# A nanobody against the helix and loop surface of a response regulatory domain

This site on a response regulatory domain-containing protein posed a mixed chemical problem. Its helices and loops presented phenylalanine, methionine and leucine side chains among aspartates, lysines and arginines, so a binder had to cover greasy groups without stranding the charges beside them away from water.

Target sequence: MLISNMIRRIHVLEDDSDIRDVIEYLLKDEGYELQLSSSFSELKSKLKDSLPDLFLVDVMLPDGNGIEICTDLKNDMFTKHIPVIVMSANPRSKELSTQASADDYISKPFDVDDVVKRIDQLLDKKGTKANPGSTANEIA

Starting nanobody (VHH): QLQLVESGGGLVQAGGSLRLSCTASGSAFAMGWFRQGPGKEREFVAVILGASGPPYYVDSVKGRFTISRDNAKNTLYLQMNSLKSEDTAVYYCAAQEEFLSASAYWGKGTRVTVSS

The predicted pose of the binder on its target:
């Protein structure tokens, strides 16, 4: 995998600090830069500083629903091109995530290797061999 | 209503450079560039969120394009270097007054043609 000229940034929206810590260690070890939020309001505040290359969003949040947040991100002109993975312990959330145009879904409890694999696939589009010119056509 | 006026489009040879400008009638949370190539859908190019947020780019332009924002003049710029024929498009300035708003403001577009 070659991240063109920039480190890939992942925004993780998860209110459970133990899960956030696990994901942070996991993804930093894989070479990703992380932004972490424990609530929707915190996510909105941190997006003033930068957009991520991918959102990883838990469904159950203290001030919102991660599926509704996914819908909002996919309707926003400046974020709709950014992949969103929804995480949930509730299997009904998978269908709702698809209806909200989520790019992938992770069941809790999760396998850490599966999380990395799904993120890599969305950021690389075709495994580990990046083609910088080809990814622009999937935005719209 | 926020109004956006683009300028700077034109004809340029492959490998060349061009600088686009967009002046807004007022302040916006986010300002960015989209483009629509022949027979293609409009695609995201670059954005700056907030008054001083770092820029974000689509992969195909990283390292070649630089977006910048002059908040005192409500003006957004796109410096385009190392232009390729696939960069040929109408470039649209876009703005959003609040994050996660469904409404958006668009300029009329400025045409960039990259000749081989």
């Amino acid at each position: 995998m070659l991240i063109s000229n920039m480190i890939r940034r992942i925004h993780v929206l998860e209110d459970d600090s133990d899960i956030r810590d696990v994901i942070e260690y996991l993804l930093k070890d894989e070479g990703y830069e992380l932004q972490l939020s424990s609530s929707f309001s915190e996510l909105k505040s941190k997006l003033k500083d930068s957009l991520p290359d991918l959102f990883l969003v838990d469904v159950m949040l203290p001030d919102g629903n991660g599926i509704e947040i996914c819908t909002d991100l996919k309707n926003d002109m400046f974020t709709k091109h950014i992949p969103v993975i929804v995480m949930s312990a509730n299997p009904r959330s998978k269908e709702l995530s698809t209806q909200a145009s989520a790019d992938d879904y992770i069941s809790k409890p999760f396998d850490v290797d599966d999380v990395v694999k799904r993120i890599d696939q969305l950021l690389d589009k075709k495994g580990t061999k990046a083609n910088p010119g080809s990814t622009a056509n999937e935005i719209a | 209503q926020l109004q956006l006026v683009e300028s700077g489009g034109g004809l340029v040879q492959a490998g060349g450079s061009l600088r686009l400008s967009c002046t807004a009638s007022g302040s916006a949370f986010a300002m960015g560039w989209f483009r629509q190539g022949p027979g293609k859908e409009r695609e995201f190019v670059a954005v700056i969120l907030g008054a001083s947020g770092p820029p974000y780019y689509v992969d195909s332009v990283k390292g070649r394009f630089t977006i910048s924002r002059d908040n005192a003049k409500n003006t957004l710029y796109l410096q385009m270097n190392s232009l390729k024929s696939e960069d040929t498009a109408v470039y649209y300035c876009a703005a959003q007054e609040e994050f996660l708003s469904a409404s958006a403001y668009w300029g009329k577009g400025t045409r960039v043609t990259v000749s081989s």

Numbering runs sequentially along each chain and follows no antibody scheme. Nothing was measured in the lab: both the structures and the effects of substitutions were computed predictions.

In the starting model, binder residues A30, F34, F44, V47, A94 and Q96 surrounded target F78, while binder F34, A94, A104 and W106 met target M77. Binder L100 lay against target F40, K44, L73 and D76. Each round altered the incumbent, the best design so far, and was judged against it.

## Round 1: F29L + L49F

With F29L + L49F, the binder was expected to bind less tightly. Binder F29 had rested against target K48, which the smaller leucine only grazed, while F49 kept the old leucine's contact with target L51. Binder Q96 gained target M77, but binder F99 lost target T79. Thinner packing may have been the cost, and the starting design remained the incumbent.

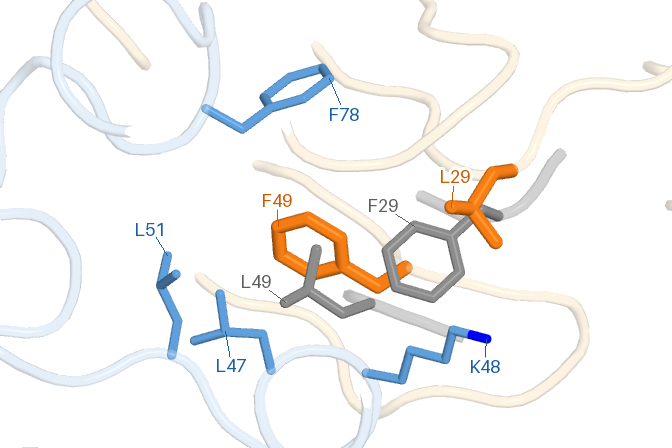
L49F and F29L near target L47, K48, L51 and F78, with old side chains gray, new ones orange and target residues blue. Each close-up shows one of several predicted models, with close polar atoms joined by dashes; some don't hold up in repeat predictions, and the text doesn't count them.

## Round 2: G32M + S101N

For G32M + S101N, predicted affinity fell far below the incumbent's. Binder G32 had only brushed target F78, as had binder S101 target D76, yet the variant could not be placed reliably on the target. Methionine may have crowded the space around F78, though the pair left the cause open.

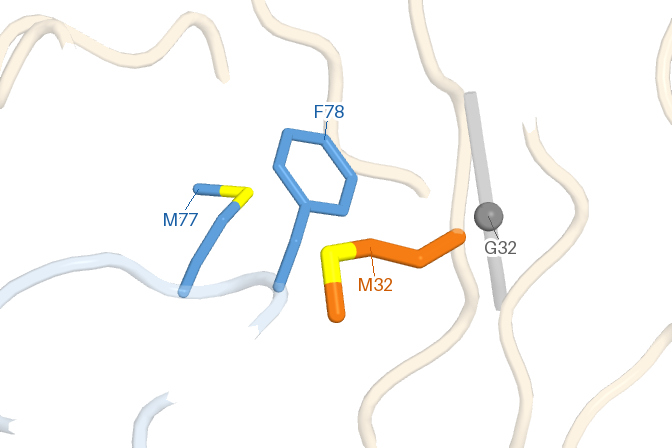
G32M beside target M77 and F78.

## Round 3: A30R + A104M

With A30R + A104M in place, the modelled binder plausibly bound better. R30 kept alanine's contact with target F78 and added a salt bridge to target D76 and a hydrogen bond to the backbone of target L47. M104 reached both target M77 and F78, where alanine had met only M77.

Binder L49 also gained target D49 and S50, while binder A94, F99 and L100 lost target M77, T79 and K44, respectively. Both longer side chains seemed to suit this part greasy, part acidic loop, and neither could take sole credit. The pair was carried forward.

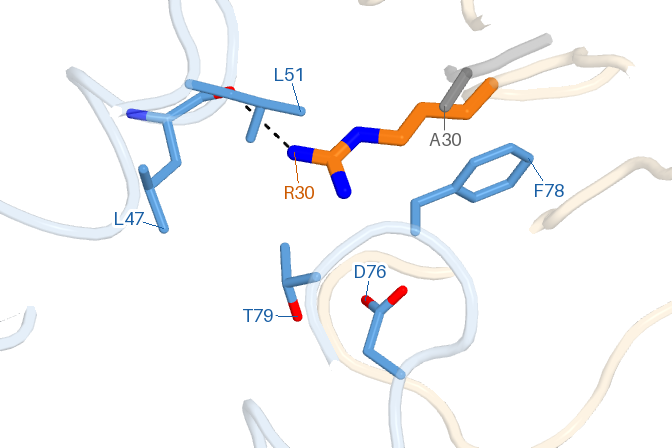
A30R among target L47, L51, D76, F78 and T79.

## Round 4: G32N

G32N left predicted affinity severely compromised. Glycine's faint contact with target F78 gave way to a complex with no dependable arrangement. Since this substitution came alone, it suggested that the position needed either glycine's lack of bulk or its backbone freedom.

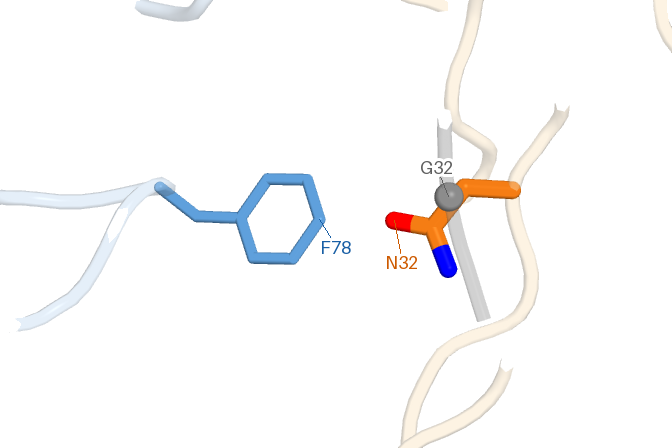
G32N next to target F78.

## Round 5: Y56G + Q96H

In the Y56G + Q96H variant, the computed hold on the target was far weaker. Y56 had covered target L51, and Q96 had hydrogen-bonded to target D76 while touching target F78. No convincing binding mode remained. Removing the tyrosine ring or putting a rigid imidazole beside F78 could each have been responsible.

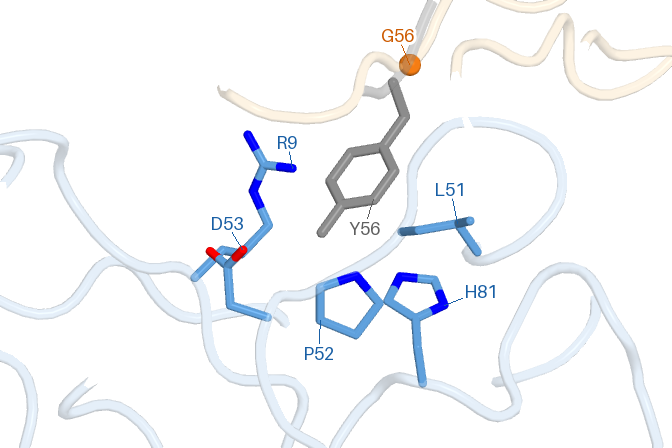
Y56G with target R9, L51, P52, D53 and H81.

## Round 6: M31I + G32T

M31I + G32T was predicted to weaken the interface greatly. Both original residues had lain just within reach of target F78, and the variant found no settled position. Threonine's branched side chain fitted the idea that binder position 32 had no room to spare, although isoleucine may have contributed.

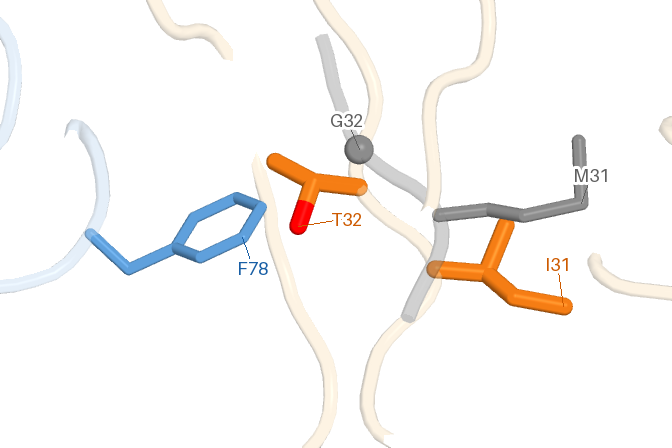
G32T and M31I beside target F78.

## Round 7: R30S

With R30S, the binder was expected to bind far less tightly. Arginine had engaged target D76, F78 and the backbone of L47, a span that short, neutral serine could hardly cover, and no reliable complex emerged. That probably explained only part of the drop, since the starting design had docked with alanine here.

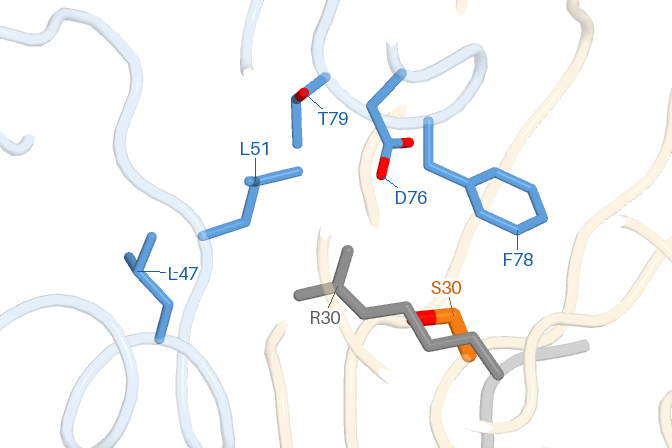
R30S among target L47, L51, D76, F78 and T79.

## Round 8: Q96S

For Q96S, predicted affinity rose above the incumbent's. Serine stayed against target F78 but gave up glutamine's hydrogen bond to target D76. Binder R30 also lost its hydrogen bond to target L47, and binder F99 and L100 lost packing against target K44 and D76, respectively.

These losses did not explain the gain. Perhaps a smaller side chain eased crowding around target F78. Q96S joined A30R + A104M in the incumbent.

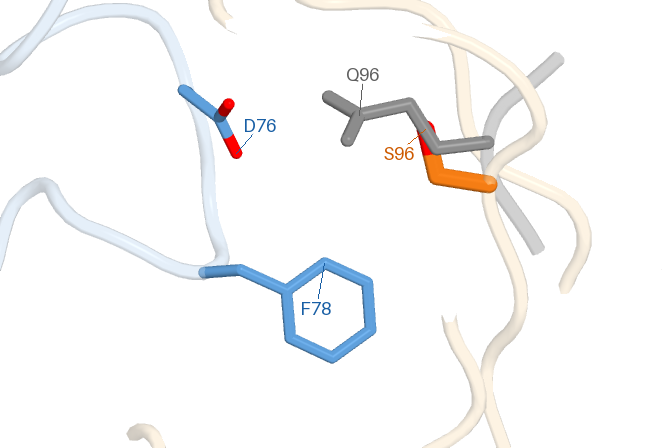
Q96S beside target D76 and F78.

## Round 9: R30H + G32L

With R30H + G32L in place, the modelled binder plausibly bound much worse. R30 had paired with target D76 and leaned on target F78, which G32 had just skimmed, and the variant had no trustworthy placement. Histidine, shorter and mostly neutral, was an unlikely replacement in the salt bridge, while leucine added bulk in place of glycine. Either might have sufficed.

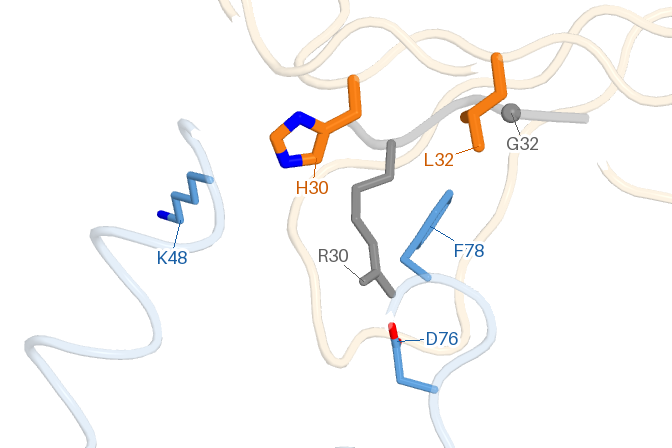
R30H and G32L with target K48, D76 and F78.

## Round 10: L49F + A102P

L49F + A102P compromised the predicted affinity. Binder L49 had by now settled against target S50, whereas phenylalanine touched target K48, D49 and L51. Position 102 barely reached target N75 as either residue. The contacts offered no clear reason for the decline, though the ring may have fitted awkwardly or proline may have strained its loop.

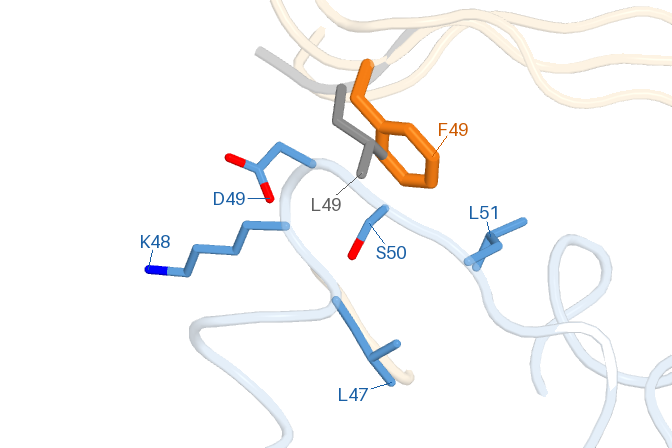
L49F along target L47, K48, D49, S50 and L51.

## Round 11: V47W + F99E

In the V47W + F99E variant, the computed hold on the target was much weaker. Binder V47 had touched target F78, and binder F99 had covered target L47. The new complex was too uncertain to read. Tryptophan could have overfilled the space around F78, and glutamate would have put a charge against a hydrophobic patch.

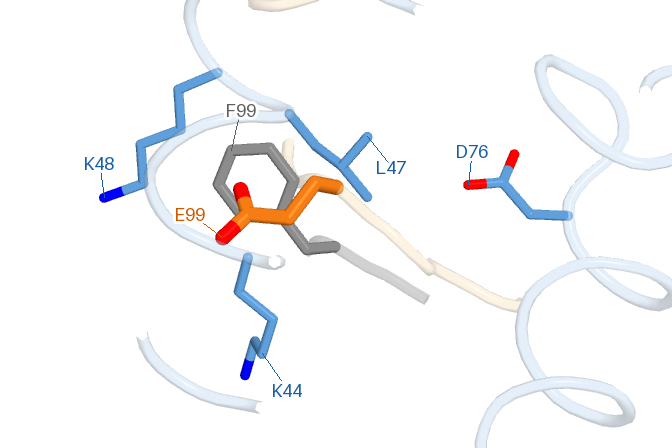
F99E near target K44, L47, K48 and D76.

## Round 12: G32P

G32P was predicted to weaken the interface sharply. Where glycine had sat at the fringe of target F78, proline yielded no credible complex. Proline adds bulk, restricts the backbone and removes an amide hydrogen, so it may have disturbed the nanobody's own strand as well as the binding surface.

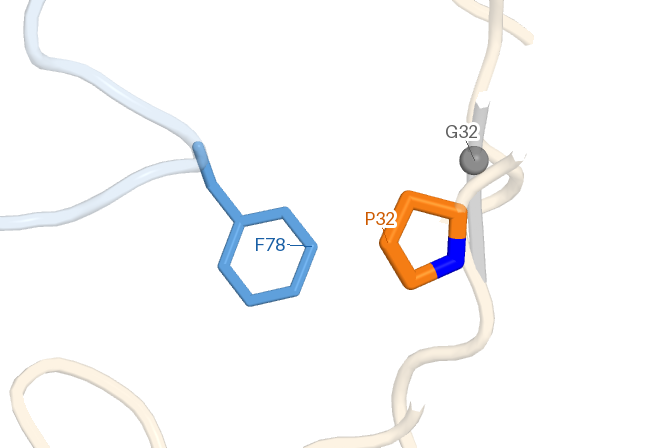
G32P next to target F78.

## Round 13: R30V + Y56R

With R30V + Y56R, the binder was expected to bind less tightly. Valine kept target F78 but lost the salt bridge to target D76. Y56 had by this stage packed against target S50 and L51 and hydrogen-bonded to the L51 backbone. Arginine kept the L51 interactions and paired with target D53, but came close to the positive target R9.

Among other shifts, binder K62 lost its salt bridge to target D53, and binder F44 left target F78 as binder F99 reached it. The new charge pair apparently did not repay the losses.

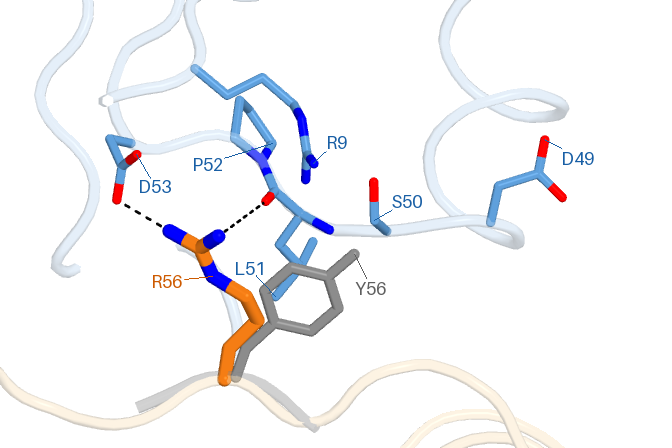
Y56R with target R9, D49, S50, L51, P52 and D53.

## Round 14: Y56E

For Y56E, predicted affinity fell below the incumbent's. Glutamate kept tyrosine's packing and backbone hydrogen bond with target L51 and formed a salt bridge to target R9, but lost target S50. Binder K62 parted from target D53, while binder L49 gained target K48. The ring's broad surface was probably worth more than an ion pair that had to compete with water.

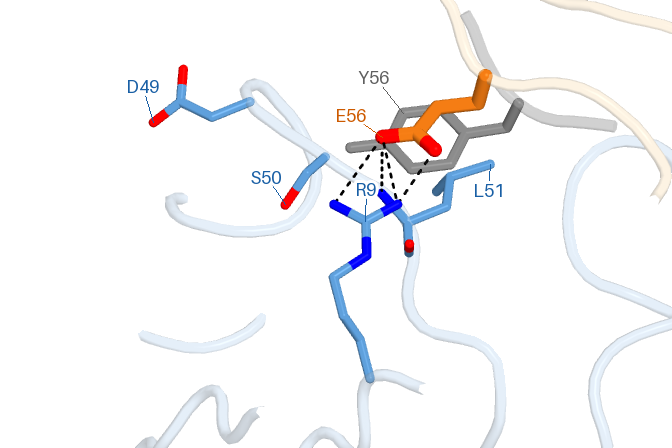
Y56E with target R9, D49, S50 and L51.

## Round 15: S96L + L100V

With S96L + L100V in place, the modelled binder plausibly bound far worse. S96 had touched target F78, while L100 had nestled against target F40, D72 and L73 and made a backbone hydrogen bond to target D76. No well-defined complex survived. Leucine may have crowded F78, or valine may have fallen short of the target's helices.

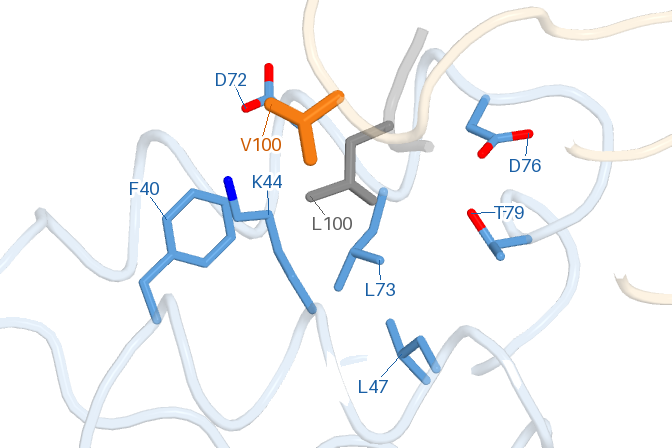
L100V among target F40, K44, L47, D72, L73, D76 and T79.

## Round 16: R30F + A102K

R30F + A102K badly compromised the predicted affinity. Phenylalanine lay against target K48, abandoning arginine's contacts with both target D76 and F78. K102 found no lasting partner, where alanine had grazed target N75. New packing by binder R42, F99 and L100, on target M77, F78 and D76 respectively, did not compensate. Losing the arginine seemed the likelier cause, though it was not isolated here.

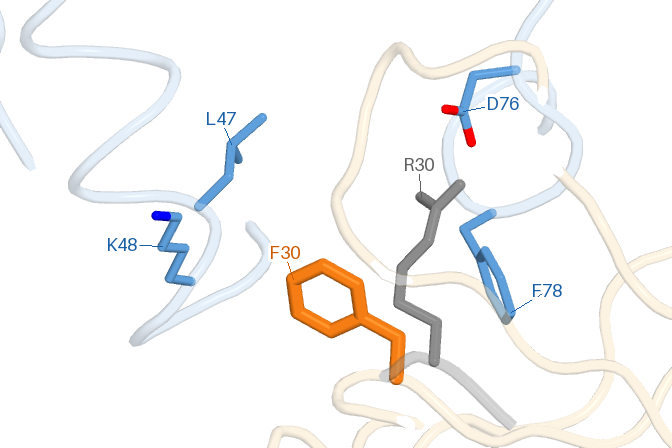
R30F near target L47, K48, D76 and F78.

## Round 17: P55T + F99V

P55T + F99V was predicted to strengthen the interface. F99 had rested on target L47, whereas valine met target K44, L47 and K48, and binder L100 now reached target L47 too. The compact side chain may have let the loop sit closer to the helix. Position 55 made no persistent contact before or after, but replacing proline could have helped indirectly. Both substitutions were kept.

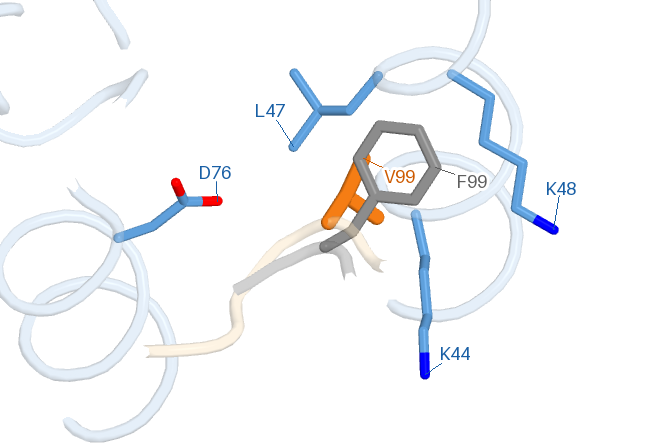
F99V near target K44, L47, K48 and D76.

## What the target wanted from a binder

The best design carried A30R + P55T + Q96S + F99V + A104M. It was predicted to bind far better than the start, with a confidently modelled interface.

Final sequence: QLQLVESGGGLVQAGGSLRLSCTASGSAFRMGWFRQGPGKEREFVAVILGASGPTYYVDSVKGRFTISRDNAKNTLYLQMNSLKSEDTAVYYCAASEEVLSASMYWGKGTRVTVSS

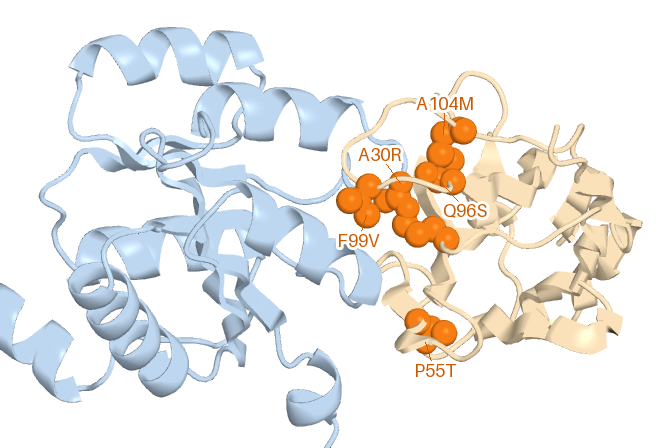
The whole final complex, with the target pale blue, the binder pale orange and side chains that differ from the start as orange spheres.

The predictions favored a close hydrophobic enclosure of target M77 and F78, built from binder F34, F44, V47, M104 and W106, with small residues at 32 and 96. Serine outperformed glutamine at 96, and every variant that replaced G32 fared far worse. At binder position 30 they favored arginine, long enough to lie against target F78 while pairing with target D76.

Against the target's helices, the favored design used aliphatic V99 and L100, although V99, like M104, was tested only alongside another substitution. Around the edges it retained aromatic F29 on target K48, aromatic Y56 on target S50 and L51, and acidic D59 paired with target R8.

The predictions argued against any side chain at binder position 32, replacing R30, or trading the ring of Y56 for a charge. Both variants containing L49F also lost ground. Fit seemed to matter more than added contacts, since a variant could gain a salt bridge and decline, or shed hydrogen bonds and improve.